Client: Which surface of Atr26, from Acinetobacter, does this nanobody cover? Here are the sequences.

Target: MIRNIWDRIFWKSGINVKGNHVSLKRGVIFQKQNLVIENYVHLGPNYYIHAGGGVYIGKGTIIGPKLKIWTVNHDYSSMDILPYNKNVKKGSVEIGEGCWIGLNVSICPNVKIGNGVIIAMSSVVTKDIPDFAIIGGNPAKVIKYRYENEDQYLVLKNSISQEKFYGKKYF

Starting nanobody: QVQLVESGGALVQPGGSLRLSCAASGFTGPIRYMRWYRQAPGKEREWVAGMFVRYDSTSYEDSVKGRFTISRDDARNTVYLQMNSLKPEDTAVYYCNVFSKNDYWGQGTQVTVSS

The predicted pose of the binder on its target:
Amino acid sequence: MIRNIWDRIFWKSGINVKGNHVSLKRGVIFQKQNLVIENYVHLGPNYYIHAGGGVYIGKGTIIGPKLKIWTVNHDYSSMDILPYNKNVKKGSVEIGEGCWIGLNVSICPNVKIGNGVIIAMSSVVTKDIPDFAIIGGNPAKVIKYRYENEDQYLVLKNSISQEKFYGKKYF
Amino acid sequence: QVQLVESGGALVQPGGSLRLSCAASGFTGPIRYMRWYRQAPGKEREWVAGMFVRYDSTSYEDSVKGRFTISRDDARNTVYLQMNSLKPEDTAVYYCNVFSKNDYWGQGTQVTVSS
Repeated sequence: MIRNIWDRIFWKSGINVKGNHVSLKRGVIFQKQNLVIENYVHLGPNYYIHAGGGVYIGKGTIIGPKLKIWTVNHDYSSMDILPYNKNVKKGSVEIGEGCWIGLNVSICPNVKIGNGVIIAMSSVVTKDIPDFAIIGGNPAKVIKYRYENEDQYLVLKNSISQEKFYGKKYF
Repeated sequence: QVQLVESGGALVQPGGSLRLSCAASGFTGPIRYMRWYRQAPGKEREWVAGMFVRYDSTSYEDSVKGRFTISRDDARNTVYLQMNSLKPEDTAVYYCNVFSKNDYWGQGTQVTVSS
């Protein structure tokens, strides 16, 4: 009844949003205090994020619907108890600046995604991703880079440092 | 092995300042996310501040915003918590925390704010 109205009004409370030009849609976040969203970010609806290990979303990154991020794991190293023991392992997820993350992407614990990365829809990211890579698949692999030579790389790098972000202009 | 050592806790009067240190050693890779927590007597441990080290991106619990500042010294592998305008309700044991392959905590340092 009235409880749903309060949830709709206060669902953003406790999320560390850095700036006034962020397009943040509704989703589910566990341990919100450990999620930082920088300015000029769009986070599409229906995300499901466990931020207990720390989640960072860099300036100008645009993310489609149904993002999934998990930052915890279980310890399955024991042979005396299945499927895992009571120990919890955590690893932060860091998403760089100016990334484009497609619909329904999943990101595993302890992953650092560089700047200007493009992630194809429905990818599962299990390892660190270098700057300006275009990746896809499950597990996600580098398909190619956004640059073909050093000059193009430097243009991309300069665009990051000068904050030439879509969200800076339109959010 | 992995070690987090807090220091700098003391007895101070309201309105005073303290600087806490957390020295980290024994980690096999870069520390990505470091946090400060505190625990007052009879209360649950609460998050105070966090820092994403690579980006120098900091975040604070609402009641400490503007009064506390988290920072770091790469050369010393140390994270600091500068606490200004201290209030009696800031009285607690302060812990630093790193989550990596395991949940690592320091031993804590006592901060007491009293007349």

Consultant: It covers strands and loops around the target's N34, G52 to Y56, and K90 to E94, with both chains numbered sequentially. Every structure and outcome here is computed, and none has been confirmed by experiment.

Client: In the first round, is complex formation favoured or disfavoured by S57N?

Consultant: Strongly disfavoured, the prediction says. The binder's S57, in CDR2, hydrogen-bonds to the target's E38 and rests against Y56. The variant cannot be placed reliably; asparagine may be too large here.

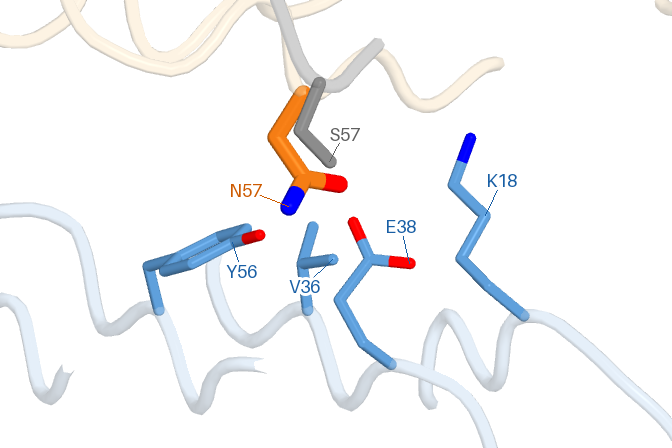
S57N overlaid on the earlier pose near E38 and Y56, with the old side chain gray, the new orange and target residues blue. Only one of the repeated predictions is pictured each time, with dashes for its possible hydrogen bonds; only those that persist from model to model count as bonds in the text.

Client: Is binding lower or higher after D103E?

Consultant: Predicted much higher, so this becomes the baseline. In CDR3, D103 has no stable contact, whereas glutamate reaches the target's K90, plausibly through its extra carbon. Elsewhere, the binder's R32 and Y55 leave the target's E94.

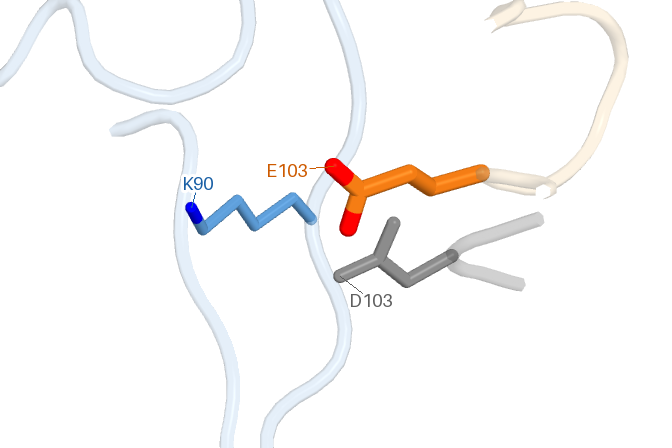
D103E near the target's K90, with the old binder overlaid on the new pose.

Client: Is R32D/N102D predicted to be the better binder?

Consultant: Yes, and both mutations carry forward. In CDR1, position 32 trades a salt bridge with the target's D128 for one with K112, despite the acidic E94 nearby. The binder's R54 now pairs with E94 instead of facing K112's like charge. In CDR3, D102 grazes the target's K90, where asparagine had no lasting contact. Neither mutation can be credited alone.

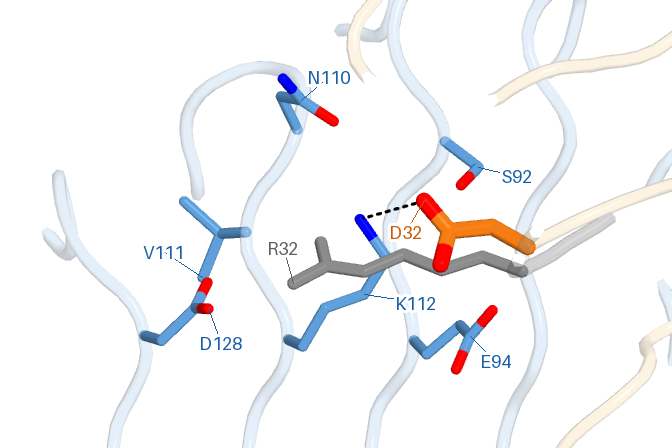
R32D near the target's E94, K112 and D128.

Client: Does K101G sacrifice binding strength?

Consultant: No, predicted strength is preserved, and the baseline stays. Either residue at this CDR3 position only brushes the target's K90 and N110, so the lysine seems to contribute little.

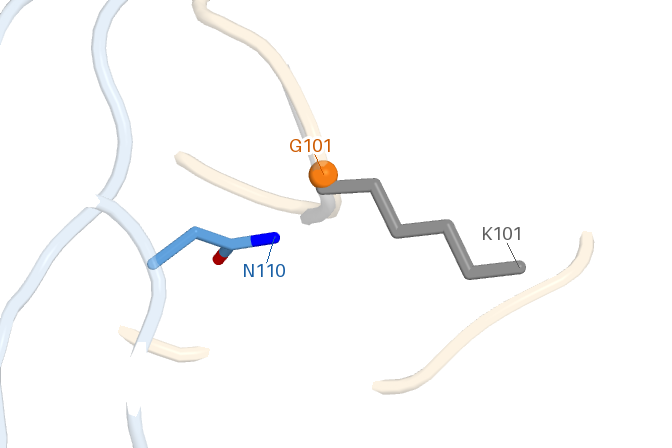
K101G near the target's N110.

Client: Can you tell me how binding shifts, if at all, with F99Y?

Consultant: It shifts downward in the prediction, so F99 stays. This CDR3 phenylalanine lies against the target's G53 and K90. Tyrosine loses G53 but adds G91, S92 and a hydrogen bond to N110. Perhaps accommodating the hydroxyl pulls the ring from a better position.

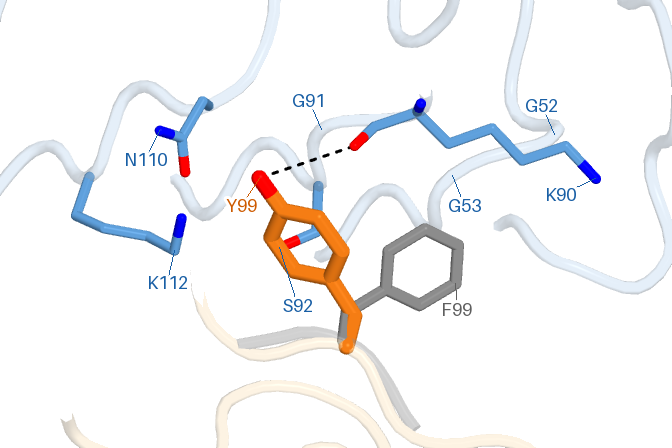
F99Y among the target's G53, K90, G91, S92 and N110.

Client: Does E103W bind less well than the baseline?

Consultant: Yes, far less well, as modelled. In the baseline, E103 forms a salt bridge with the target's K90. Tryptophan replaces that charge with bulk, which probably explains why no dependable pose emerges.

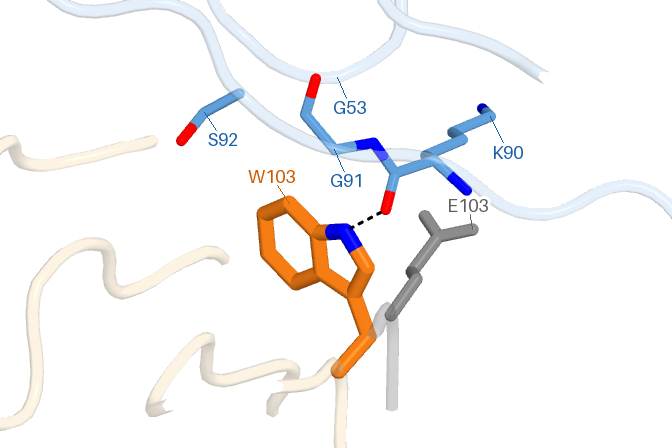
E103W near the target's K90, G91 and S92.

Client: Is complex formation favoured or disfavoured by Y33G/D102M?

Consultant: Heavily disfavoured, by prediction. The binder's Y33, in CDR1, hydrogen-bonds to the target's N34 and covers G53 and G54; glycine keeps none of this. Methionine at 102 skims K90 just as aspartate does. The lost ring is the likelier cause, though the mutations are not separated.

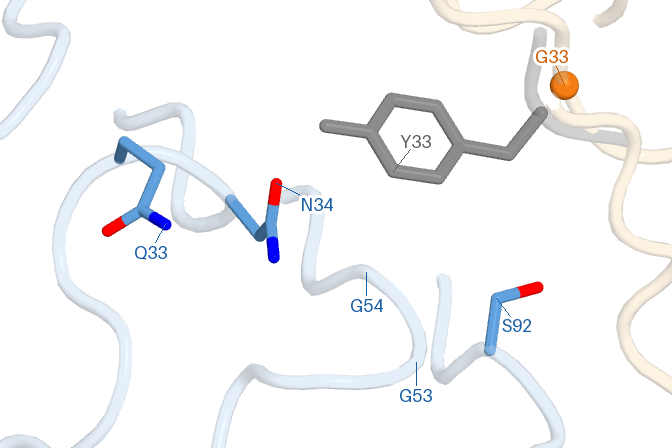
Y33G near the target's N34, G53 and G54.

Client: Is binding lower or higher after Y33F/F52N?

Consultant: Predicted much lower, with no trustworthy pose. Phenylalanine at 33 lacks the hydroxyl for bonding to the target's N34. In CDR2, F52 spreads across the target's V36, G54, V55, Y56 and E94, a partly hydrophobic patch that small, polar asparagine probably covers poorly. Either loss could be responsible.

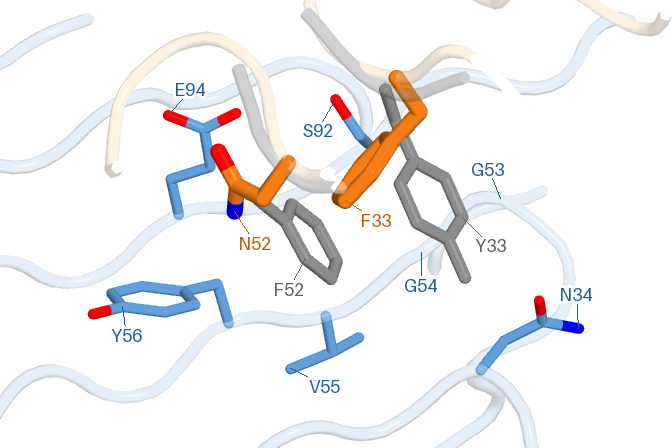
Y33F/F52N overlaid on the earlier pose near the target's N34, G54 and Y56.

Client: Is F52S/Y55L predicted to be the better binder?

Consultant: No, predicted far worse, and its placement is uncertain. Serine removes the broad ring at 52, while leucine replaces CDR2's Y55, which leans on the target's Y56 and E94. Losing both aromatic neighbours of Y56 may be too much.

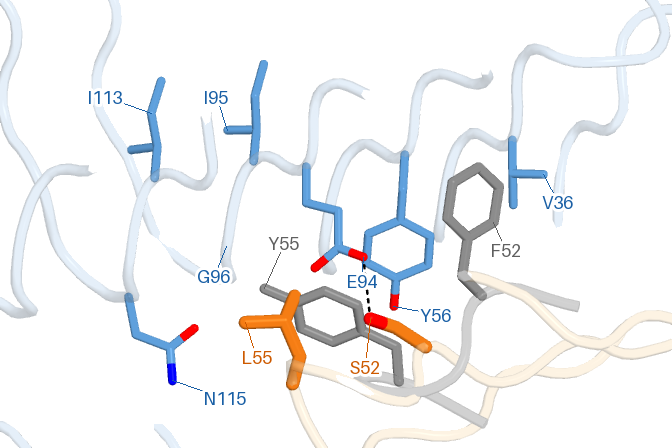
F52S/Y55L near the target's V36, Y56 and E94.

Client: Does F99I sacrifice binding strength?

Consultant: No, predicted strength improves, making this the baseline. Isoleucine keeps the target's G53 and K90 and adds G91 and S92. The binder's D102 also settles against K89 and hydrogen-bonds to K90's backbone. A compact, branched side chain may let CDR3 sit closer.

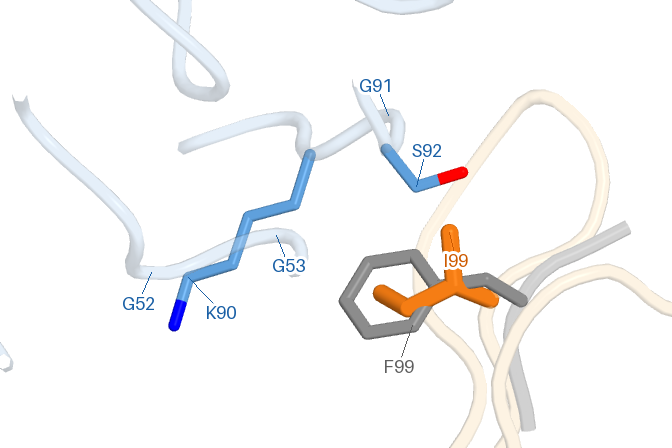
F99I among the target's G53, K90, G91 and S92.

Client: How does binding shift, if at all, with Y55R?

Consultant: It shows no real predicted shift, so Y55 stays. Arginine still touches the target's Y56 and forms a salt bridge with E94. However, the binder's S57 loses its bond to E38, and I99 leaves K90, so gains and losses may cancel.

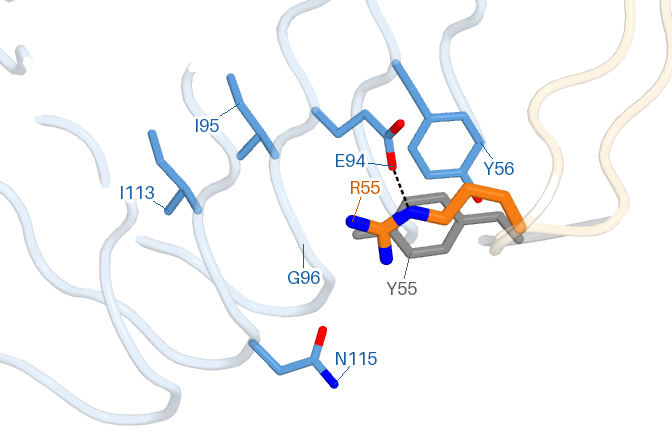
Y55R near the target's Y56 and E94.

Client: Does S59G/I99V bind less well than the baseline?

Consultant: No, about as well in the model, and the baseline holds. In CDR2, glycine at 59 loosens serine's contact with the target's N16, but the binder's Y60 gains a backbone hydrogen bond there. Valine at 99 retains only G91. Compensation between the mutations is possible.

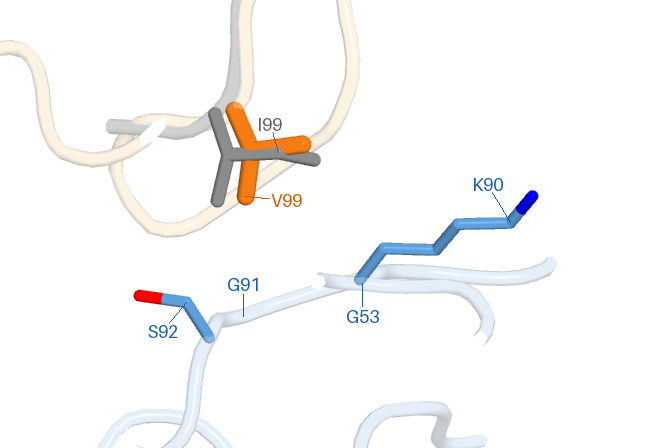
I99V near the target's G53, K90, G91 and S92.

Client: Is complex formation favoured or disfavoured by D32T/F52R?

Consultant: Sharply disfavoured, as computed, with no reliable arrangement. Threonine cannot keep D32's salt bridge to the target's K112, and arginine brings charge to the patch that F52 covers. Both could hurt.

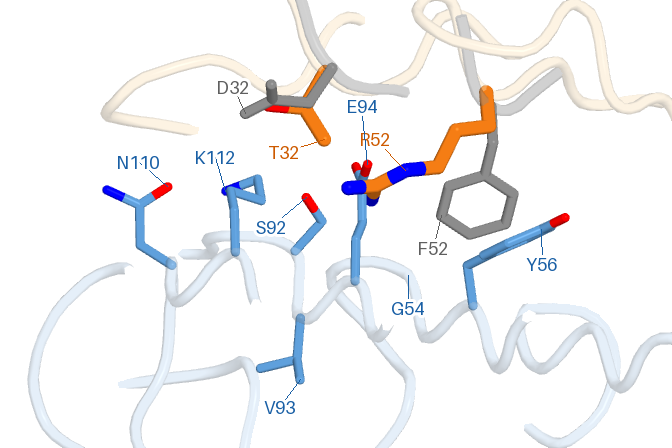
D32T/F52R overlaid on the earlier pose near the target's Y56, E94 and K112.

Client: Is binding lower or higher after Y55W?

Consultant: Neither; it is predicted essentially the same, so tyrosine remains. Tryptophan keeps the contact with the target's Y56, reaches G96 and hydrogen-bonds to E94. There appears to be room for a larger ring, without any reward.

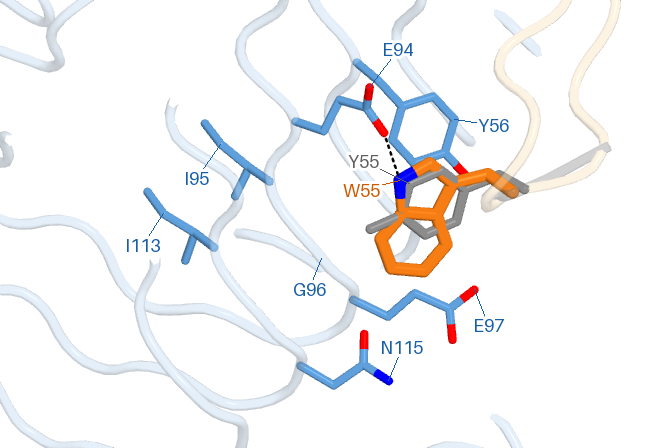
Y55W near the target's Y56, E94 and G96.

Client: Is D102E predicted to be the better binder?

Consultant: No, predicted comparable, so D102 stays. Glutamate gives up aspartate's hydrogen bond to the backbone of the target's K90 and only grazes K89 and K90, suggesting that bond is dispensable.

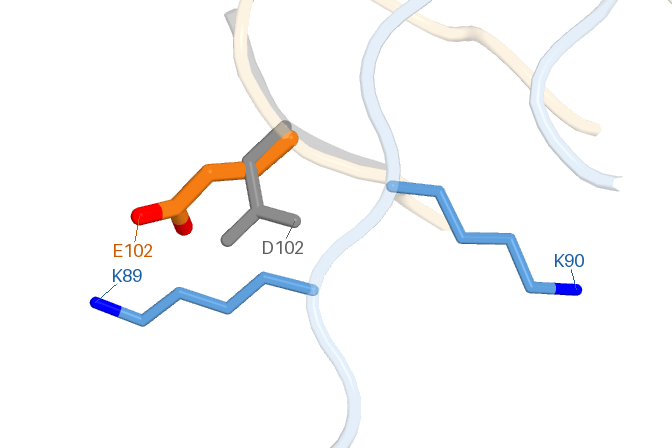
D102E near the target's K89 and K90.

Client: Which design comes out best overall?

Consultant: The one carrying R32D/F99I/N102D/D103E, predicted to bind far better than the start, with a confidently modelled interface.

Final nanobody: QVQLVESGGALVQPGGSLRLSCAASGFTGPIDYMRWYRQAPGKEREWVAGMFVRYDSTSYEDSVKGRFTISRDDARNTVYLQMNSLKPEDTAVYYCNVISKDEYWGQGTQVTVSS

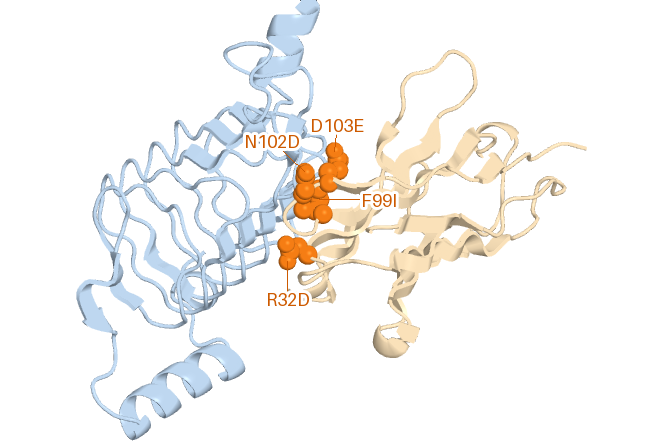
The final complex, with the target pale blue, the binder pale orange and the side chains at R32D/F99I/N102D/D103E as orange spheres.

Client: What does this target want from a binder?

Consultant: The predictions favor glutamate at binder position 103 to reach the target's K90, a compact hydrophobic residue at 99, and serine at 57 beside E38. They also favor aspartate at 32 facing K112, tyrosine at 33 against N34, and phenylalanine at 52 over the V36 and Y56 patch, although those three positions change only in paired mutations.

Position 55 accepts tyrosine, arginine or tryptophan, 101 tolerates glycine, and 102 takes either acid. The changes to avoid are asparagine at 57, tyrosine at 99, tryptophan at 103 and, probably, losing the rings at 33 or 52.